A binder to tRNA-guanine(15) transglycosylase must contend with a chemically mixed surface. At the site considered here, aliphatic side chains and a tryptophan lie near serines, a glutamate and a loop bearing arginine, histidine and lysine. The problem is to cover the nonpolar groups without depriving the polar ones of water or a partner. All structures and outcomes below are computational predictions, untested by experiment.

Target sequence: MKIKSRHHLRGSESKRIQSAIEPFLEDPSLLRGLALEVAETDQDFDLILLKGRPVFMMVGDLPFFTVRGALEFAPARNRVVVDSGAVSFIINGADVMAPGIVEADPRIAPGEPVVIVEERHKKPLAIGIALLPGPEMRGSGKAVRSVHHVGDDLWKMGD

Starting minibinder, 65 residues: NRFRALLEYFKYLFKDSPEAFEELLEYLEENGIDVEKYMDEEISDEVFDRFFELAEEFYERYLSR

The predicted pose of the binder on its target:
């Protein structure tokens, strides 16, 4: 994955990105005053950089956290908590199956981006798209489609 | 390989204390995780789970400092 171009986000663009991210944070003021850049990648999607680190990504048309962004900003909403036995599969890029889920934010709607966190310390490991509503996540079947995880090409760009 | 990926993840978690990351490496070695070997090899699910458990235990102790 390579960056083809990058430029500083201007006022209205930056505000749009921040407004999309704010609902996931307990303290939206963490976004105030950030000098953000947008970067076009060779994979036809954009990344949002903070001091050269990819902290947000486009999940479909929606801005959302990368794993590094989630580690930095600690989103309080749209978390899906997986048991420790699922971790090895997740960092290989596997989708999250319902039996591997310990807890999920009940506010999650299908199609929304989610942060996949491990159960002990709730630290982010992956980003996905909800396939089930939050209250149904512990049922059966595939619950979250994997989009980005620790160890993938996007994670490696943050080195 | 997944060992390297998870180790880099913990290195990031300790970015404010490189000394803590070095202590993690020592803790792993003391507990039978041959870091140098596994950086270059595919590891079993059992080794991965053991590594993750040890690293989480160490991280928990670090947070309580």
């Amino acid at each position: 994955m390579k960056i083809k171009s990058r430029h500083h986000l201007r006022g209205s663009e930056s505000k749009r990105i921040q407004s999309a991210i704010e609902p996931f944070l307990e303290d939206p003021s963490l976004l105030r005053g950030l000098a953000l850049e947008v970067a076009e990648t060779d994979q036809d999607f954009d990344l949002i950089l903070l001091k050269g680190r990819p902290v947000f990504m486009m999940v479909g048309d929606l801005p959302f956290f990368t794993v590094r962004g989630a580690l930095e900003f600690a989103p309080a909403r749209n978390r899906v908590v997986v048991d420790s036995g699922a971790v090895s599969f997740i960092i290989n890029g596997a989708d999250v199956m319902a039996p591997g889920i310990v807890e999920a934010d009940p506010r999650i709607a299908p199609g929304e981006p989610v942060v996949i966190v491990e159960e002990r310390h709730k630290k982010p490991l992956a980003i996905g798209i909800a396939l089930l509503p939050g209250p149904e996540m512990r049922g059966s079947g595939k619950a979250v489609r994997s989009v980005h995880h620790v160890g993938d090409d996007l994670w490696k760009m943050g080195d | 390989n997944r060992f390297r990926a998870l180790l880099e993840y913990f290195k990031y978690l300790f970015k404010d204390s490189p000394e803590a990351f070095e202590e993690l490496l020592e803790y792993l070695e003391e507990n039978g995780i041959d870091v140098e070997k596994y950086m270059d090899e595919e590891i079993s699910d059992e080794v991965f789970d053991r590594f993750f458990e040890l690293a989480e235990e160490f991280y928990e102790r670090y947070l309580s400092r």

The binder engages through its first and fourth helices. Each candidate is compared with the template, the best design up to that point, and its substitutions are kept only if it is superior. Substituted residues always belong to the binder, and the residues they contact to the target.

The first candidate changes leucine 13 to tyrosine and glutamate 60 to valine. The original residues graze Leu71 and His121, respectively. The result is a large predicted loss, and the binder can no longer be placed reliably. Crowding by tyrosine is plausible, but the two effects cannot be separated.

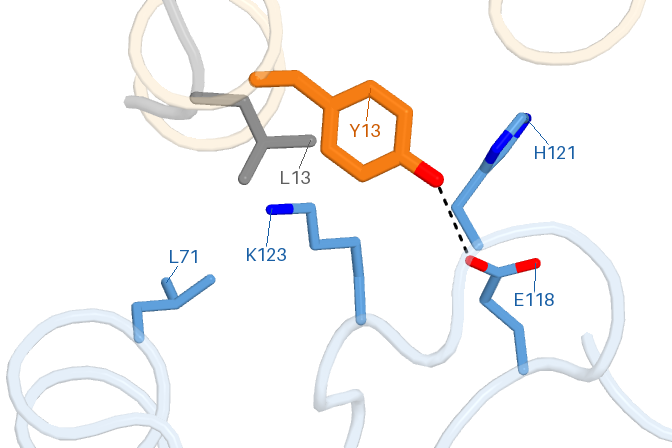
Leucine 13 to tyrosine, with the old side chain gray, the new one orange, and target Leu71, Glu118, His121 and Lys123 blue. In every panel, a dashed line is a polar contact in that particular model; the text counts only contacts that most of the models share.

Changing leucine 13 to glutamine alters only the residue that grazes Leu71. This candidate is inferior by the score. Glutamine lies against Leu71 and hydrogen-bonds to Lys123, but binder Glu56 and Tyr59 lose their packing with target Arg120 and His121. A polar group here may cost more to desolvate than its hydrogen bond repays.

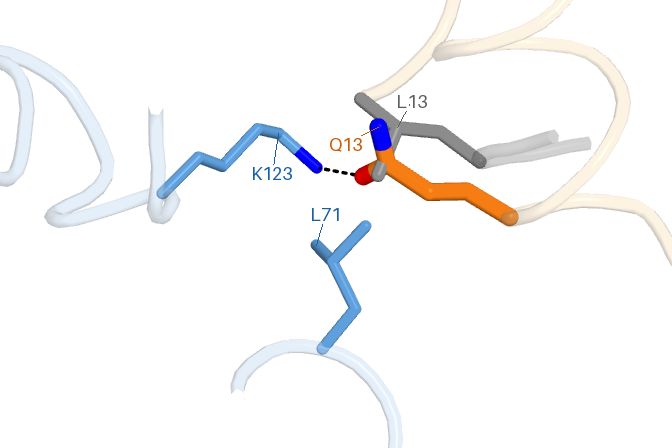
Leucine 13 to glutamine, beside target Leu71 and Lys123.

Alanine 5 to leucine is next paired with tyrosine 59 to phenylalanine. The alanine skims Val150 and Gly151, while the tyrosine rests on His121 and Lys123. The score is essentially unchanged. Leucine meets Gly151 and phenylalanine keeps both ring contacts, suggesting that the hydroxyl is dispensable.

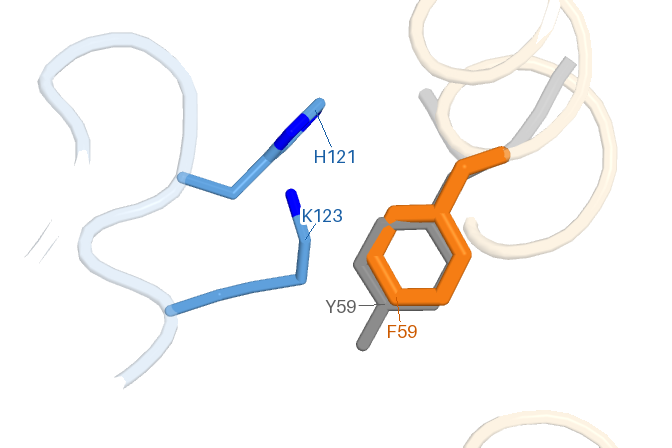
Tyrosine 59 to phenylalanine, with target His121 and Lys123.

Glutamate 8 to arginine and glutamate 56 to leucine replace acids lying near target Asp159 and Glu118, respectively. Binder Glu56 also contacts Arg120 and hydrogen-bonds to His121. A predicted loss follows. Arginine finds no stable partner, and leucine keeps the loop contact without the hydrogen bond, a sacrifice that may outweigh any relief of repulsion.

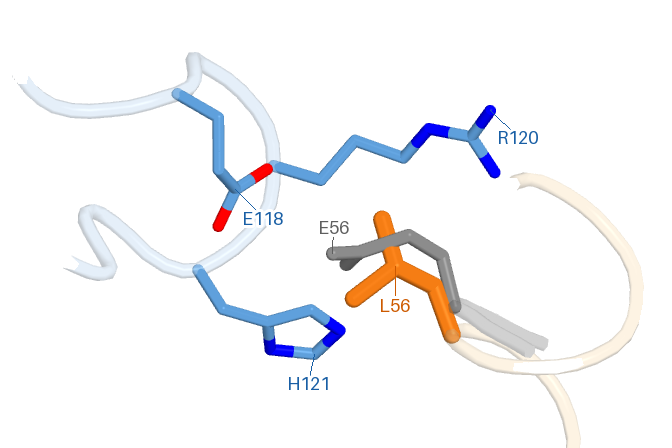
Glutamate 56 to leucine, among target Glu118, Arg120 and His121.

Lysine 15 to glutamate and valine 47 to alanine affect residues with no persistent target contact. The candidate scores about level with the template. The new glutamate forms a salt bridge with target Arg53, but solvent-exposed ion pairs often contribute little, as may be true here.

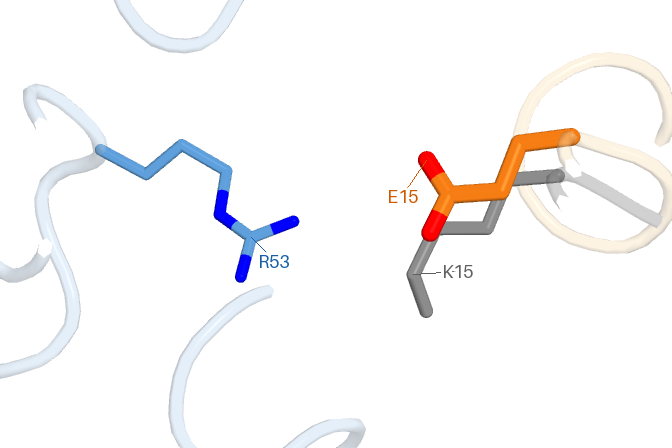
Lysine 15 to glutamate, with target Arg53.

Glutamate 57 to aspartate shortens a fourth-helix side chain that only brushes Arg120. The predicted gain is large, and this candidate becomes the template. Aspartate forms a salt bridge with Arg120, probably because its shorter, less flexible chain holds the same charge in a more suitable position.

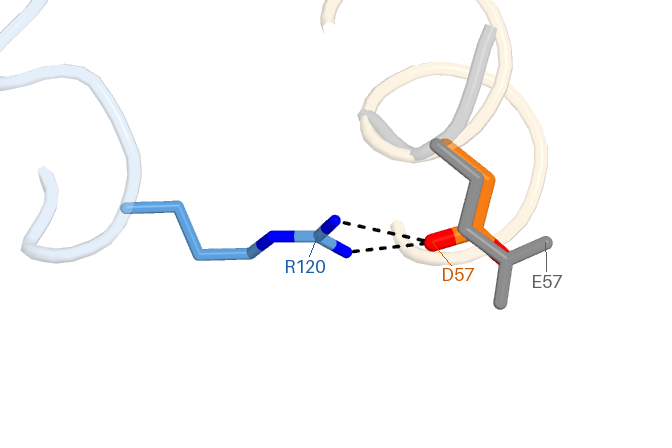
Glutamate 57 to aspartate, beside target Arg120.

The following candidate combines isoleucine 43 to proline, at a loop position without steady target contact, and aspartate 57 to glutamate, at the Arg120 bridge. It is inferior by the score. Proline makes no lasting contact and the bridge disappears, which is the likelier cause given the preceding comparison.

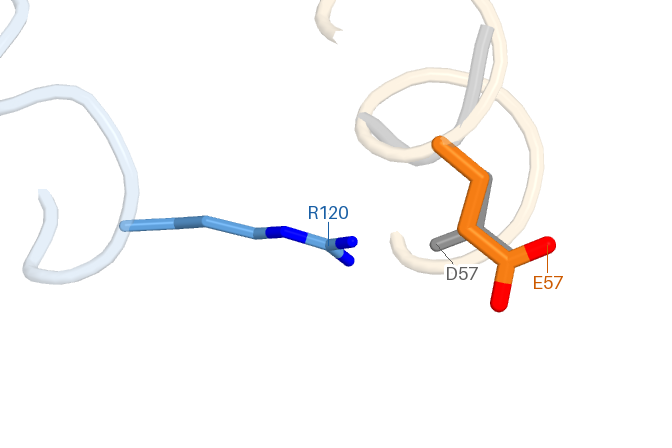
Aspartate 57 to glutamate, beside target Arg120.

Arginine 2 to valine comes with glutamate 56 to histidine. In this template the arginine lies against Ile91 and Asn92, while the glutamate contacts Arg120, hydrogen-bonds to His121 and pairs with Lys123. Together they give a large predicted loss. Valine meets Ser88 and Ile91; histidine retains the His121 bond but lacks the Lys123 salt bridge, which may account for part of the decline.

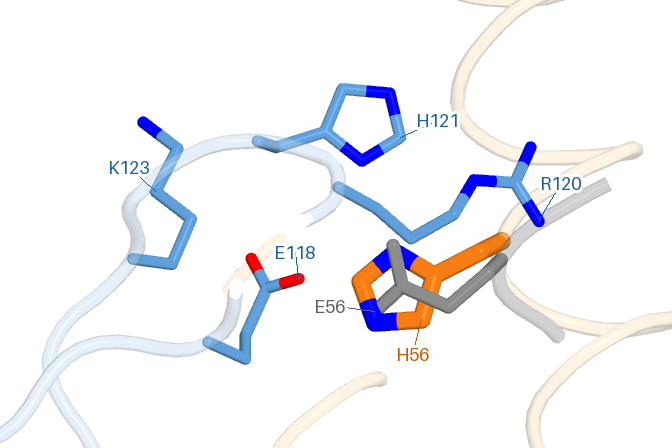
Glutamate 56 to histidine, with target Glu118, Arg120, His121 and Lys123.

Arginine 2 to tyrosine, made alone, puts a ring at the position facing Ile91 and Asn92. By the score it is far inferior, and no dependable binding arrangement emerges. The rigid ring may not fit where flexible arginine does.

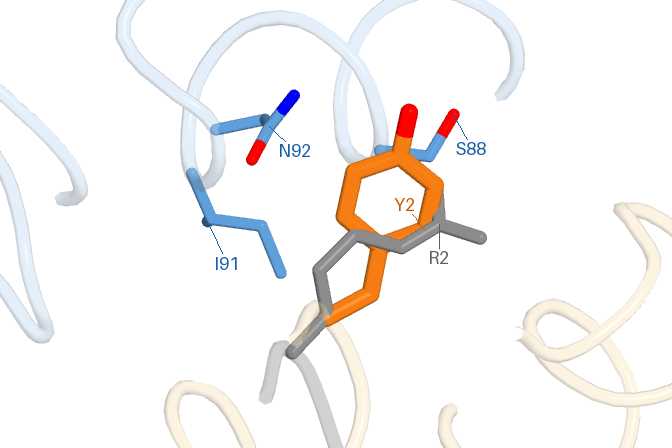
Arginine 2 to tyrosine, near target Ser88, Ile91 and Asn92.

Glutamate 60 to methionine removes another of the template's salt bridges to Arg120. The score hardly moves. Methionine lies along Arg120 and His121, and binder Glu56 takes up a bridge to Arg120, so packing and a substitute ion pair may compensate.

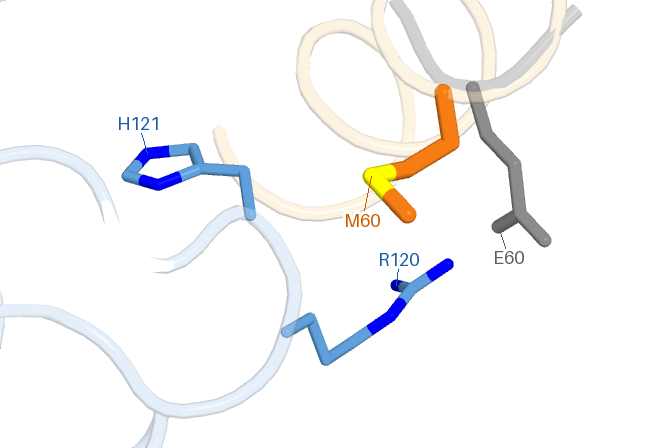
Glutamate 60 to methionine, with target Arg120 and His121.

Arginine 2 to isoleucine and glutamate 56 to asparagine again alter the contact with Ile91 and Asn92 and the acid between Glu118 and the basic loop. This pairing yields a predicted gain, and both substitutions enter the template. Isoleucine rests on Ile91, while asparagine contacts Arg120 and His121 and hydrogen-bonds to Lys123. Binder Phe10 and Tyr12 also gain contacts with target Lys123 and Arg68. The neutral amide plausibly keeps a polar link to Lys123 without repelling Glu118, although neither substitution is tested alone.

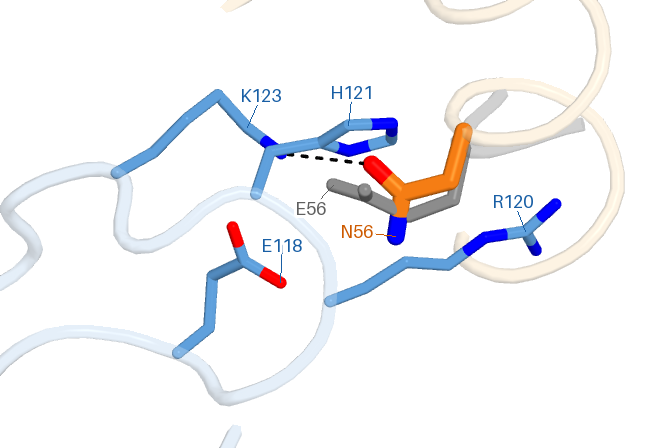
Glutamate 56 to asparagine, among target Glu118, Arg120, His121 and Lys123.

Asparagine 56 to methionine and aspartate 57 to glutamate replace polar partners of Lys123 and Arg120. The predicted loss is large. Methionine still touches Arg120 and His121, but both polar links vanish, and binder Tyr9, Phe10 and Leu13 lose contact with Lys123. Asparagine may therefore help hold that lysine against the first helix.

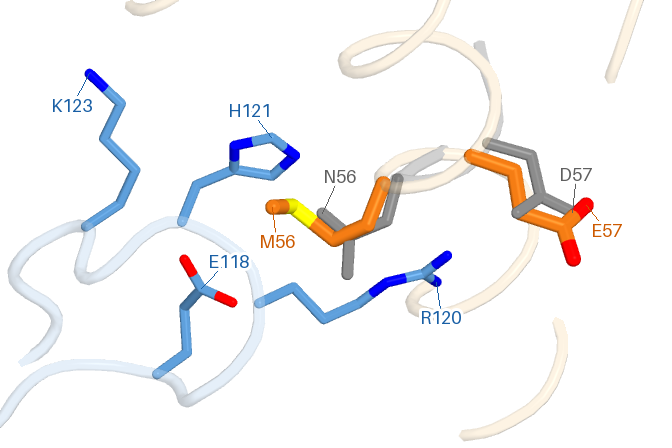
Asparagine 56 to methionine and aspartate 57 to glutamate, with target Glu118, Arg120, His121 and Lys123.

Tyrosine 9 to phenylalanine accompanies aspartate 57 to methionine. The tyrosine sits among Lys123, Leu125, Val150 and Trp155 and hydrogen-bonds to the Pro124 backbone; the aspartate pairs with Arg120. The candidate is far inferior by the score. Phenylalanine preserves the packing and adds Leu71 but cannot make the backbone bond, and methionine has no stable contact. Either missing polar interaction could be responsible.

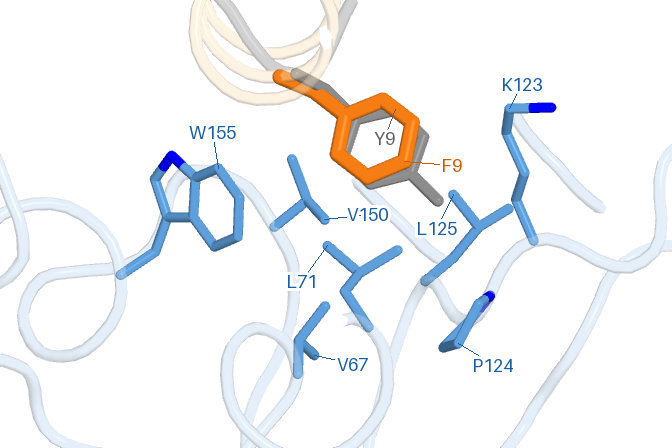
Tyrosine 9 to phenylalanine, with target Leu71, Lys123, Pro124, Leu125, Val150 and Trp155.

Glutamate 53 to glycine and glutamate 60 to phenylalanine remove acids that respectively brush and bridge to Arg120. A large predicted loss results. Glycine makes no steady contact, phenylalanine meets His121, and the first helix loses its packing against Lys123. Since methionine at position 60 is tolerated in an earlier template, helix destabilization by glycine or awkward aromatic bulk seems likelier than the lost bridge alone.

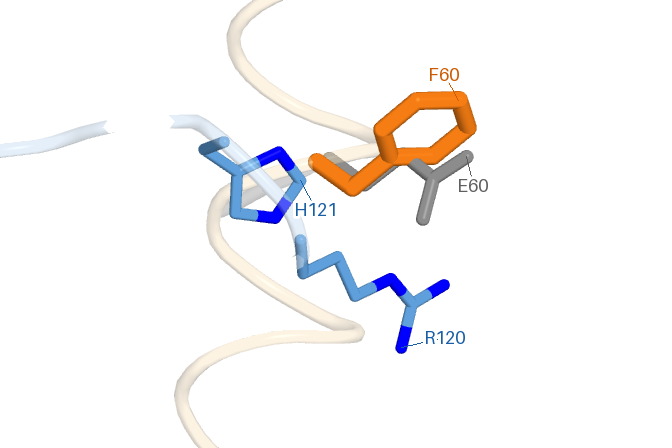
Glutamate 60 to phenylalanine, beside target Arg120 and His121.

Another candidate changes phenylalanine 10 to proline and phenylalanine 48 to histidine. The former ring contacts Lys123, and the latter Val87 and Ser88. It proves far inferior by the score, with the binder's placement uncertain. Proline could disrupt the first helix, and histidine could be too polar for the Val87 surface.

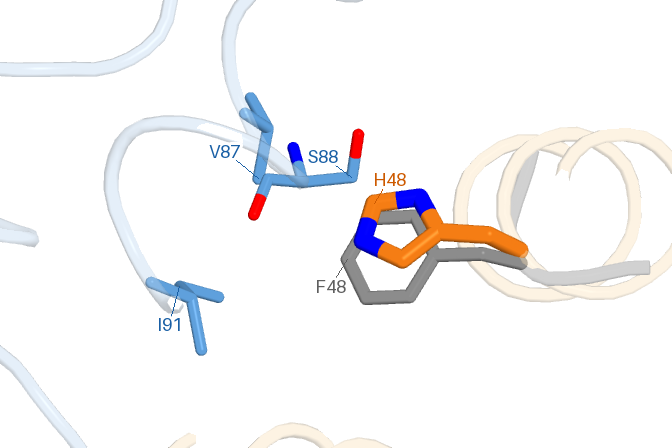
Phenylalanine 48 to histidine, superimposed on the template's pose, with target Val87, Ser88 and Ile91.

Leucine 6 to isoleucine and aspartate 45 to asparagine modify marginal contacts, the first with Ile91 and the second with Ser88 and Phe89. The candidate is superior by the score and becomes the template. Isoleucine now settles against Ile91, asparagine hydrogen-bonds to Ser88, and binder Ile2 also reaches Ser88. The pair appears to improve the fit along this target helix, though their separate shares are unknown.

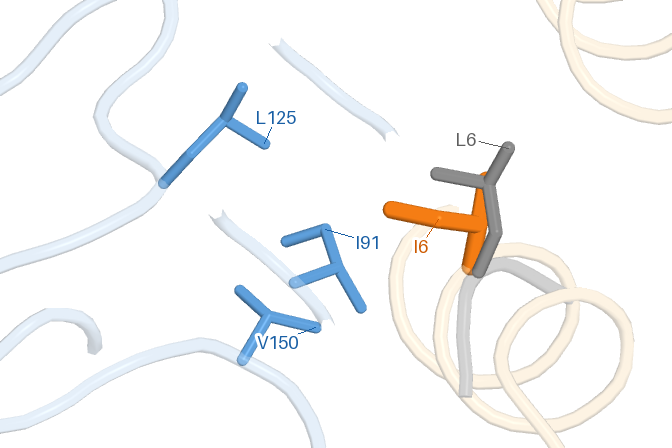
Leucine 6 to isoleucine, with target Ile91, Leu125 and Val150.

Tyrosine 9 to glutamate and glutamate 60 to tyrosine replace the residue bonded to Pro124 and an acid paired with Arg120. The outcome is a large predicted loss, without a trustworthy model of the complex. Introducing charge among Leu125, Val150 and Trp155 is a probable cause, although the ring at position 60 may contribute.

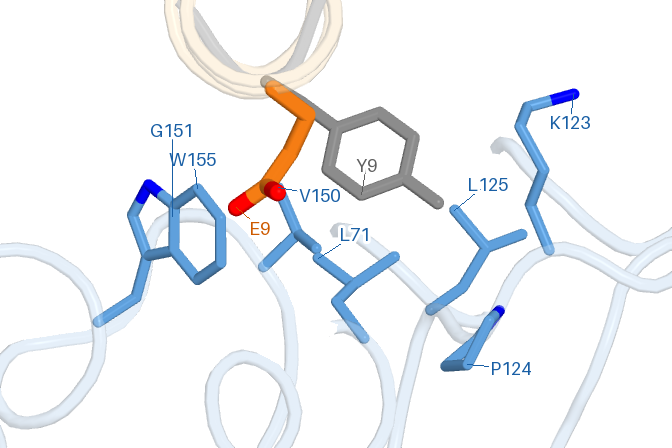
Tyrosine 9 to glutamate, overlaid on the template's pose, with target Lys123, Pro124, Leu125, Val150 and Trp155.

The best design overall thus carries Ile2, Ile6, Asn45, Asn56 and Asp57. It is far superior to the start by the score, and its interface is predicted with confidence.

Final sequence: NIFRAILEYFKYLFKDSPEAFEELLEYLEENGIDVEKYMDEEISNEVFDRFFELANDFYERYLSR

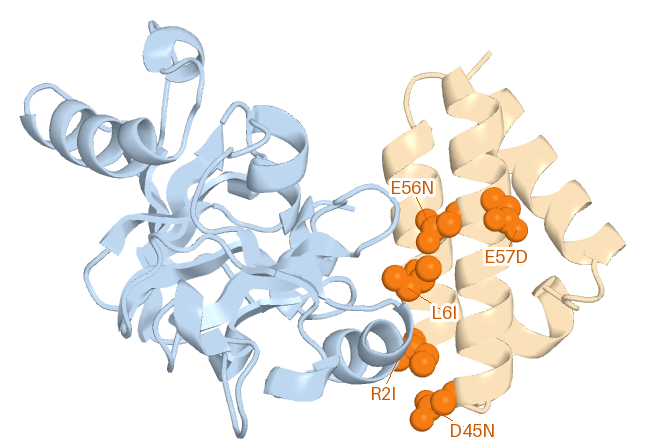
The final complex, with the target pale blue, the binder pale orange and side chains that differ from the start as orange spheres.

The predictions favor a binder with a nonpolar center and well-placed polar groups around it. On the first helix, Tyr9 covers target Leu125, Val150 and Trp155 while bonding to the Pro124 backbone, supported by binder Phe10, Tyr12 and Leu13. Binder Phe48 and Phe52 cover target Val87, isoleucines at positions 2 and 6 meet Ile91, and an amide at 45 bonds to Ser88. At the basic loop, the clearest preference is for aspartate at 57 opposite Arg120, with asparagine at 56 a plausible partner for Lys123. Position 59 appears to accept either tyrosine or phenylalanine, and position 60 glutamate or methionine. The predictions disfavor tyrosine at 2, glutamine at 13 and the longer acid at 57. On the weaker evidence of paired substitutions, they also discourage replacing Tyr9, putting nonpolar residues or histidine at 56, adding a ring at 60, and introducing glycine or proline into the contacting helices.